The target is a PhiH1 repressor-like protein from Halobacteria, or possibly one domain of it. Its binding site spans helices and adjoining loops, where acidic side chains surround a few hydrophobic ones. The binder is a nanobody (VHH). All structures and binding outcomes described here are computed rather than measured.

Target sequence: MSAVYPVTREMRQPAEWMRSPADDRILELMHDEGNMTPRALSRDGDIPRIDISRDYAGDRCRELAKYGLLERLDRGLYRLTDFGEAYLEGDLDVSELEEVDDTMVDE

Starting nanobody: QVQLQESGGGLVQAGGSLRLSCAVSGITFSPTVMYWYRQAPGKQRELVAIITGRGSTLYADSAKGRFTISRDNTKNTVYLQMDNLKPEDTAVYYCNAKRGGVSYWGQGTQVTVSS

Co-folded model of the target and the binder:
């Protein structure tokens, strides 16, 4: 159990490329529930989570990984990074990040 | 109450090295995300490097391969090692802490690289 929650979304410092509220919801779910696939995040997962398509969830996960907030693992699984966690806590200004060298982006 | 104090700047020849330090007080240091920025005359302030409380790092393209950010949580200090310095690295370097949506700035330290 975790009773500790990230700060409110208004205290976070997003970049213009981020999509509200989908990106925040994706990062929050991974903080709370652990590593997930785009399918599991979407309306197509076994448990309804976010009302977005699997393809859109994939696009968002890829973008979040491009800027280092997520890390792509094997079999389409993603994990929340230290930077993603810092964003959720209001400790990171994502608008100032550059793309990381991410060669693992795969649809 | 929160204080960030940079040091270690100075004049150096191109190709040389400098190590900047930033001592932090008035805030719980170990979970705090620390940043280095720089601002050259007539230019906008730009990000140089980030280090999370757990030690994960991220660098601006201009710094990759030449600069290294590190931290010592026992001394509440963040460092920027700058190697192979170039005249275009001349700037005031600022350390910055972000915690809970609030940003704290140091006063800056001048780095001047002569060719």
């Amino acid at each position: 159990m975790s009773a500790v929650y990230p700060v409110t979304r208004e205290m976070r410092q997003p970049a213009e490329w981020m999509r509200s509220p989908a990106d925040d919801r994706i990062l929050e779910l991974m903080h709370d529930e652990g590593n997930m696939t785009p399918r599991a995040l979407s309306r197509d997962g076994d448990i309804p989570r976010i009302d977005i398509s699997r393809d859109y969830a994939g696009d968002r996960c890829r973008e979040l990984a491009k800027y280092g907030l997520l890390e792509r693992l094997d079999r389409g699984l993603y994990r929340l990074t230290d930077f993603g966690e810092a964003y959720l806590e209001g400790d990171l200004d994502v608008s100032e990040l550059e793309e990381v060298d991410d060669t693992m982006v795969d649809e | 109450q929160v204080q960030l104090q940079e040091s270690g700047g100075g004049l150096v020849q191109a190709g040389g090295s400098l190590r900047l330090s930033c001592a932090v007080s008035g805030i719980t240091f170990s979970p705090t995300v620390m940043y280095w920025y720089r601002q050259a005359p007539g230019k906008q302030r730009e990000l140089v490097a980030i280090i999370t409380g757990r030690g994960s790092t991220l660098y601006a393209d201009s710094a990759k391969g030449r600069f290294t950010i590190s931290r010592d949580n026992t001394k509440n200090t963040v460092y920027l090692q700058m190697d192979n310095l170039k005249p275009e690295d001349t700037a005031v370097y600022y350390c910055n802490a972000k915690r809970g949506g609030v940003s704290y700035w140091g006063q800056g330290t001048q780095v001047t690289v002569s060719s």

Numbering is sequential along each chain and follows no antibody scheme. Each variant is built on and compared with the reference, the best design so far, which is initially the starting nanobody.

## Variant 1: Gly101Ala

Gly101 in CDR3 forms a main-chain hydrogen bond with target Gly90. Per the model, binding after Gly101Ala stays about level with the reference. Alanine keeps the bond, suggesting there is room for a methyl group, but the substitution is not retained.

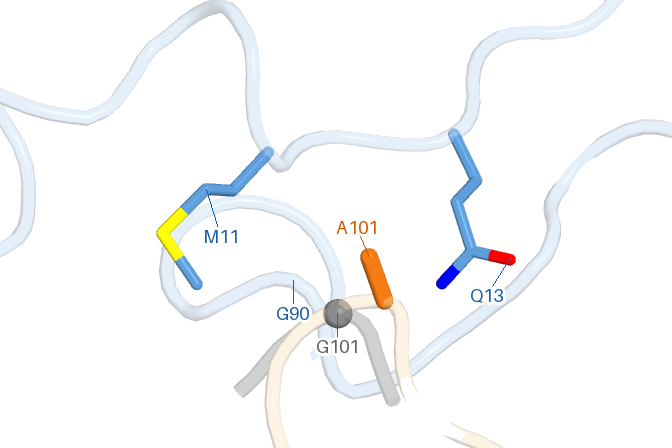
Gly101Ala near target Met11, Gln13 and Gly90, with the old side chain in gray, the new in orange and target residues in blue. Here and below, any dashes link polar atoms that lie close in one sampled model; the text follows the consensus of the predictions, so the two can differ.

## Variant 2: Pro31Leu

Pro31 in CDR1 only grazes target Asp91. The change seems to do little for predicted binding and is set aside. Leucine is just as peripheral, probably leaving its hydrophobic surface unused.

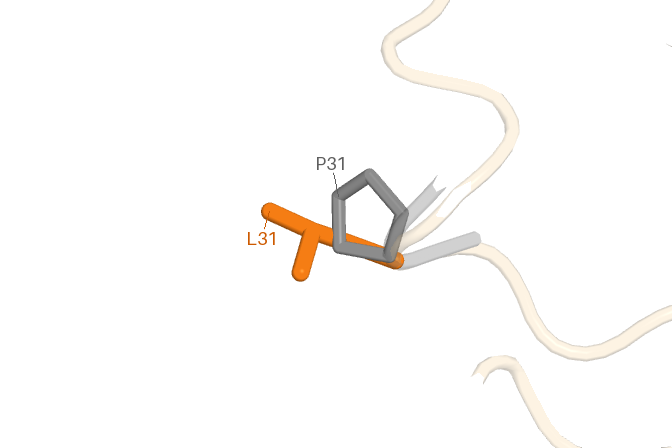
Pro31Leu, with no target residue close enough to draw.

## Variant 3: Tyr59Leu/Arg99His

Tyr59 in CDR2 lightly contacts target Glu98, and Arg99 in CDR3 skims target Gly90 and Asp91. The pair leaves predicted binding essentially unchanged, and the reference stands. Leu59 has no stable partner and His99 stays marginal, so neither side chain appears important.

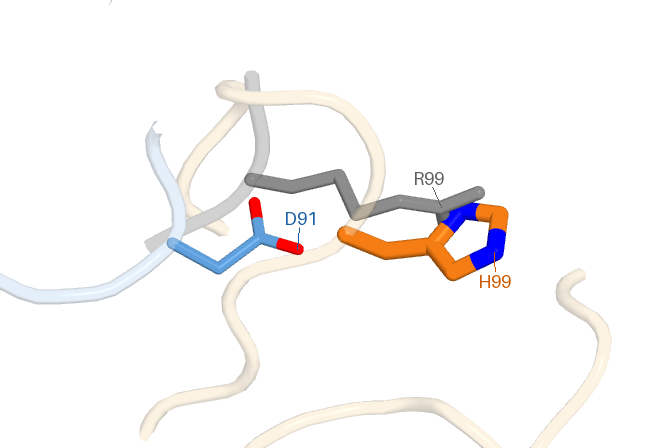
Arg99His beside target Asp91.

## Variant 4: Lys98Arg/Val102Ala

In CDR3, Lys98 rests against target Asp91 and Asp93, while Val102 makes no lasting contact. Modelled binding moves upward, and this variant becomes the reference.

Arg98 stays against target Asp91 and adds a salt bridge to Glu96. Hydrogen bonds also appear from binder Thr52 to target Asp82, and from the binder backbone at Arg99 and Gly101 to target Asp91. Arginine's longer reach is a plausible cause, although the substitutions are not tested separately.

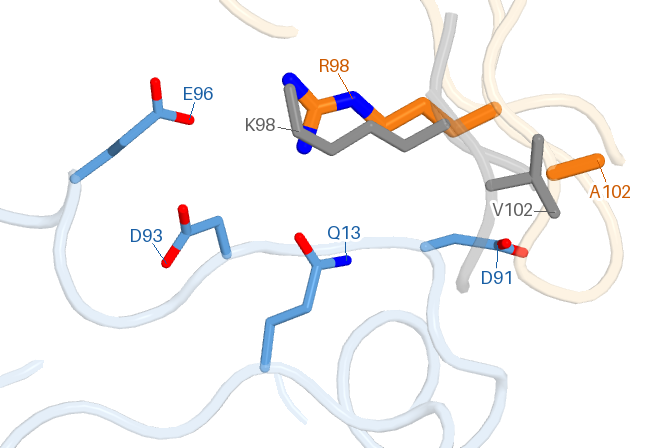
Lys98Arg/Val102Ala with target Gln13, Asp91, Asp93 and Glu96.

## Variant 5: Gly53Lys

Gly53 in CDR2 has no consistent contact with the target. The change seems to help in the prediction and is carried forward. Lys53 forms a salt bridge with target Glu89, although binder Arg54 loses its bridge to target Asp82. Reaching a previously unpaired carboxylate probably outweighs that loss.

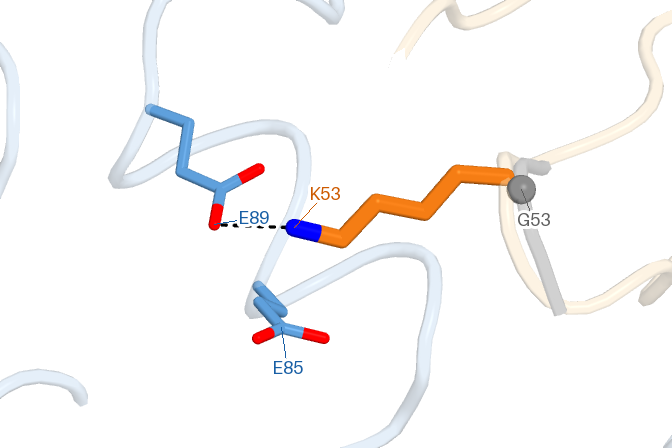
Gly53Lys with target Glu85 and Glu89.

## Variant 6: Tyr35Arg

Tyr35 in CDR1 hydrogen-bonds to the backbone of target Asp91. Tyr35Arg greatly weakens predicted binding and is discarded.

Arg35 keeps that bond and pairs with target Glu96. However, binder Arg98 loses its own bridge to that glutamate, and binder Arg99 and Gly101 lose their backbone bonds to target Asp91. The arginines may compete for one carboxylate, displacing CDR3.

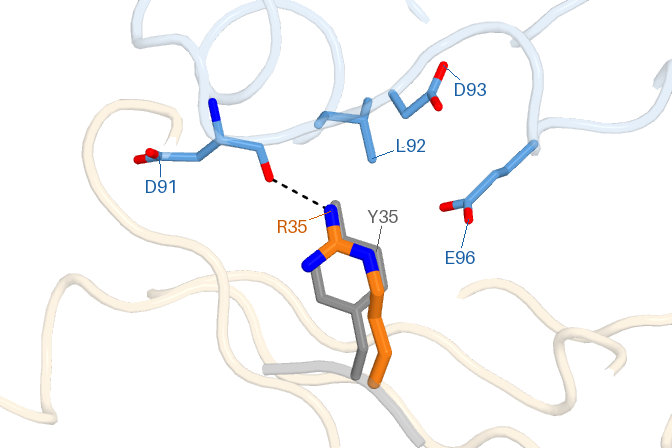
Tyr35Arg with target Asp91, Leu92, Asp93 and Glu96.

## Variant 7: Thr52Tyr/Gly55Lys

In CDR2, Thr52 hydrogen-bonds to target Asp82 and lies against it and Phe83; Gly55 has no regular partner. Computed binding falls far below the reference, which is kept.

Tyr52 reaches target Ala86 and bonds to Glu85 instead of Asp82, while Lys55 remains unengaged. Binder Arg54 loses its contact with target Asp82 and its salt bridge to Glu85. The bulky ring may crowd the loop, though losing a flexible glycine could also matter.

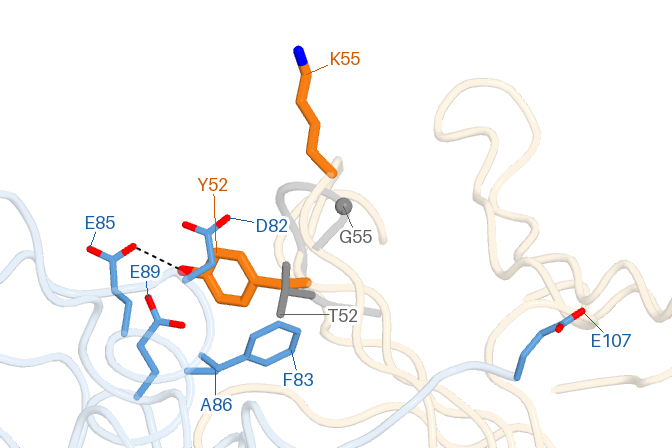
Thr52Tyr/Gly55Lys with target Asp82, Phe83, Glu85, Ala86 and Glu89.

## Variant 8: Arg54Leu/Ser56Asp

Binder Arg54 touches target Asp82 and pairs with Glu85. Binder Ser56 hydrogen-bonds to target Asp82 and contacts Phe83. The double change appears to hurt modelled binding and is dropped. Leu54 cannot form the salt bridge, and Asp56 puts a negative charge beside target Asp82 in place of the hydrogen bond. Either could explain the decline.

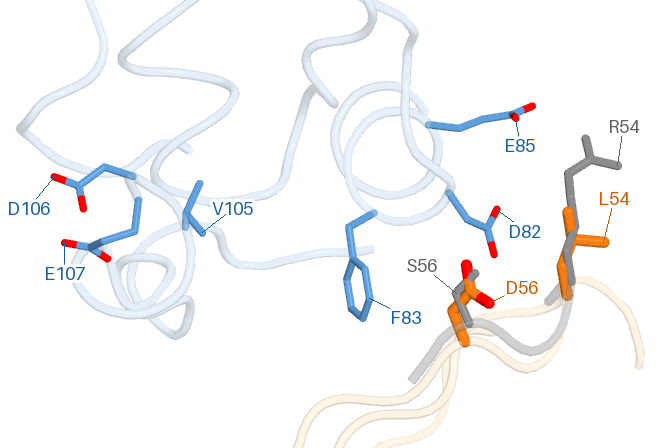
Arg54Leu/Ser56Asp with target residues including Asp82, Phe83 and Glu85.

## Variant 9: Lys53His

Binder Lys53 pairs with target Glu89. Lys53His weakens predicted binding, so lysine stays. Histidine, shorter and mostly uncharged at neutral pH, merely brushes target Glu85, which supports a role for the lost salt bridge.

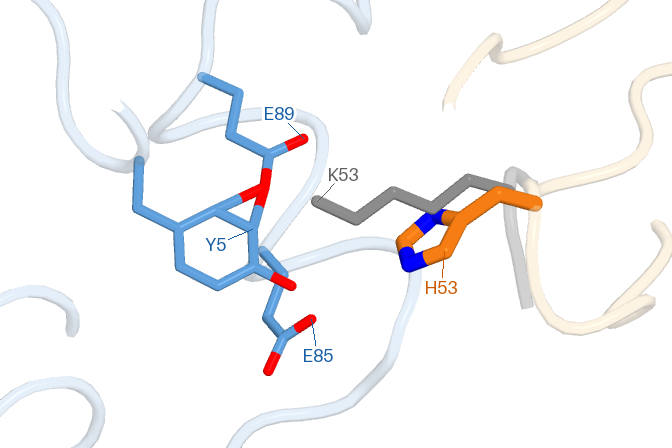
Lys53His with target Tyr5, Glu85 and Glu89.

## Variant 10: Leu58Arg

Leu58 in CDR2 sits against target Phe83. According to the model, binding rises after Leu58Arg, giving a new reference.

Arg58 preserves that contact and hydrogen-bonds to the target backbone at Tyr67 and Glu98. Binder Arg54 regains its bridge to target Asp82, and the backbone of binder Asp61 bonds to target Glu98. Arginine's aliphatic stem likely stands in for leucine while its tip reaches backbone carbonyls.

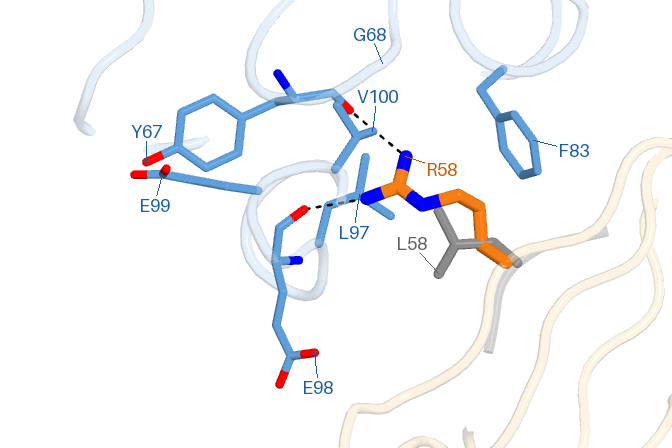
Leu58Arg with target residues including Tyr67, Phe83, Leu97 and Glu98.

## Variant 11: Ala102Lys

Binder Ala102 makes only glancing contact with target Asp91. The change seems neutral in the model and is not adopted. Lys102 comes no closer to forming a salt bridge, suggesting that positive charge needs a well-placed partner to contribute.

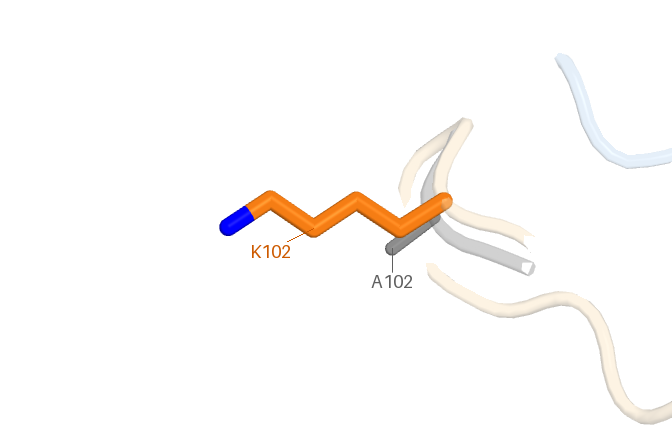
Ala102Lys, with no target residue near enough to show.

## Variant 12: Ser56Gln/Arg99Tyr

Binder Ser56 hydrogen-bonds to target Asp82, and the backbone of binder Arg99 to target Asp91. The pair weakens computed binding and is not kept.

Tyr99 preserves the backbone bond, and Gln56 bonds to the main chain of target Asp82. Binder Thr32 gains a bond to target Asp91, but binder Lys53 loses the salt bridges it makes in the reference with target Glu85 and Glu89. The longer glutamine may shift CDR2, though its effect is not isolated.

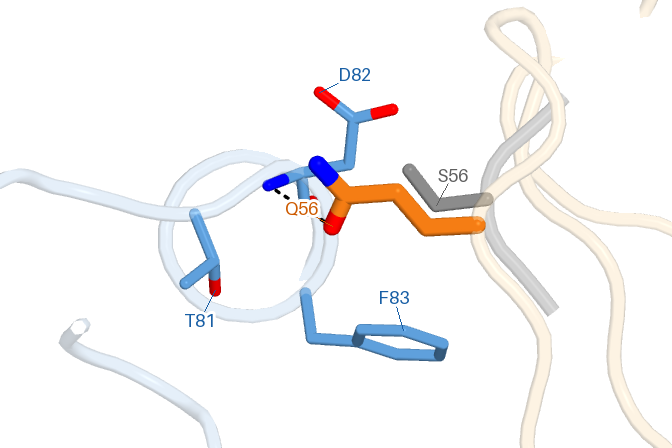
Ser56Gln with target Thr81, Asp82 and Phe83.

## Variant 13: Gly101Leu

In the reference, the backbone of binder Gly101 bonds to target Asp91. Predicted binding moves downward with leucine, so glycine remains. Leu101 meets target Met11 but gives up the bond, and binder Arg98 no longer rests on target Asp91. Since alanine is tolerated in the starting design, a larger side chain probably disturbs the loop's fit.

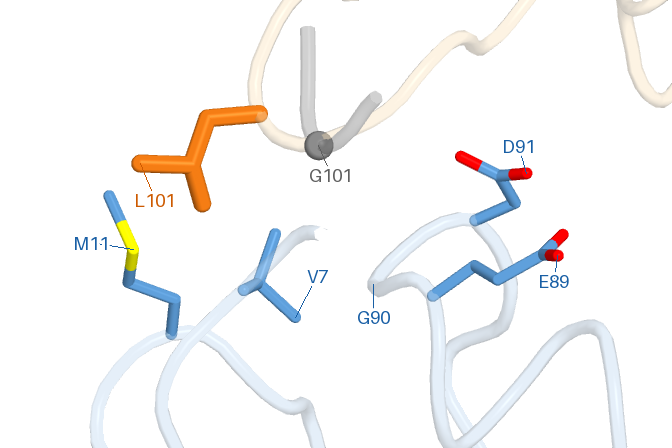
Gly101Leu with target Val7, Met11, Glu89, Gly90 and Asp91.

## Variant 14: Thr52Lys/Lys53Arg

Binder Thr52 engages target Asp82 and Phe83, while binder Lys53 bridges target Glu85 and Glu89. The change seems to hurt predicted binding severely and is rejected. The model cannot place this variant reliably, so contacts offer no explanation.

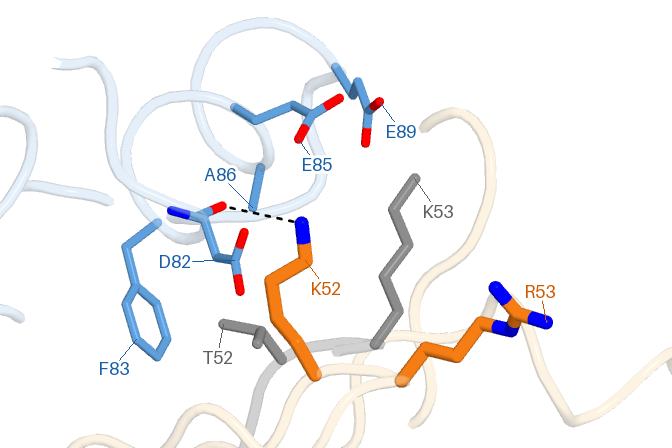
Thr52Lys/Lys53Arg with target Asp82, Phe83, Glu85, Ala86 and Glu89.

## Variant 15: Ser56Met/Arg98Asn

Binder Ser56 bonds to target Asp82 and touches Phe83; binder Arg98 pairs with target Glu96. Ser56Met/Arg98Asn sharply weakens modelled binding, and the reference holds. Met56 keeps only packing against target Asp82, and Asn98 only against target Asp91. Losing polar anchors in both CDR2 and CDR3 likely explains the drop, in unknown proportions.

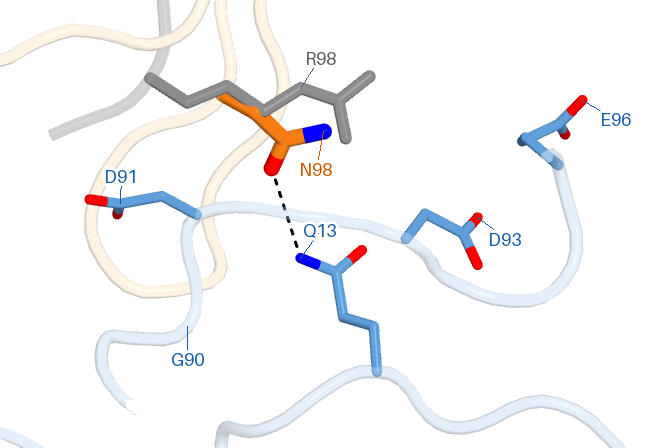
Arg98Asn with target Gln13, Gly90, Asp91, Asp93 and Glu96.

## Variant 16: Gly101Asp

This substitution again replaces the CDR3 glycine whose backbone bonds to target Asp91. Per the model, binding declines, and the variant is set aside. Like leucine, the new aspartate contacts target Met11 and loses the bond; binder Thr52 also loses its bond to target Asp82. Size may be the shared problem, with charge repulsion a possible addition.

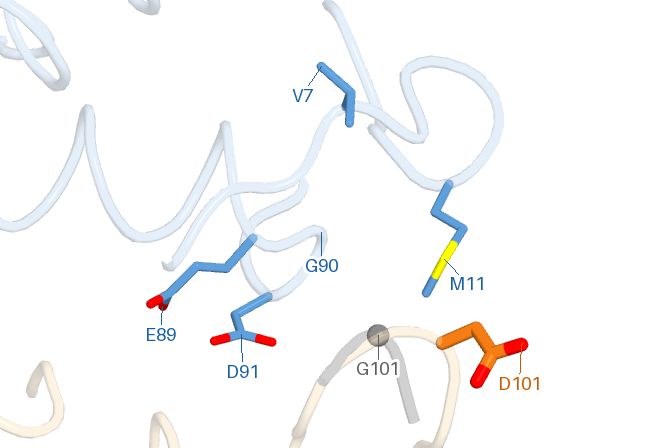
Gly101Asp with target Val7, Met11, Glu89, Gly90 and Asp91.

## Final design and target preferences

The best design is variant 10, carrying Gly53Lys/Leu58Arg/Lys98Arg/Val102Ala. It is predicted to bind far better than the starting nanobody, and its interface is modelled with confidence.

Final nanobody: QVQLQESGGGLVQAGGSLRLSCAVSGITFSPTVMYWYRQAPGKQRELVAIITKRGSTRYADSAKGRFTISRDNTKNTVYLQMDNLKPEDTAVYYCNARRGGASYWGQGTQVTVSS

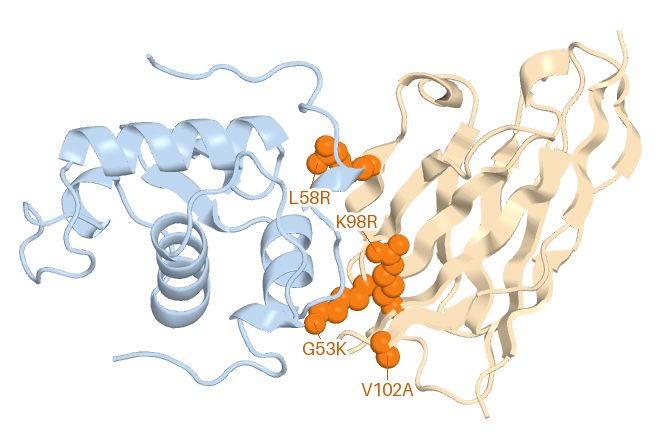
The final complex, with the target in pale blue, the binder in pale orange and side chains that differ from the start as orange spheres.

The predictions favor long, positively charged side chains with specific partners: Lys53 for target Glu85 and Glu89, Arg58 for target Phe83 and the nearby backbone, and probably Arg54 for target Asp82 and Glu85 and Arg98 for target Glu96. Small hydroxyl residues at binder positions 52 and 56 appear to suit target Asp82, although that evidence comes from paired substitutions. Binder Tyr35 and the backbone of residues 99 to 101 hold target Asp91, with glycine or alanine preferred at 101, while framework Tyr37 and Leu47 meet target Glu96.

The predictions disfavor larger residues at binder positions 52, 56 and 101, acidic side chains facing target carboxylates, and an arginine at 35 that may compete for an occupied partner. Peripheral substitutions, such as Pro31Leu or Ala102Lys, are expected to gain little.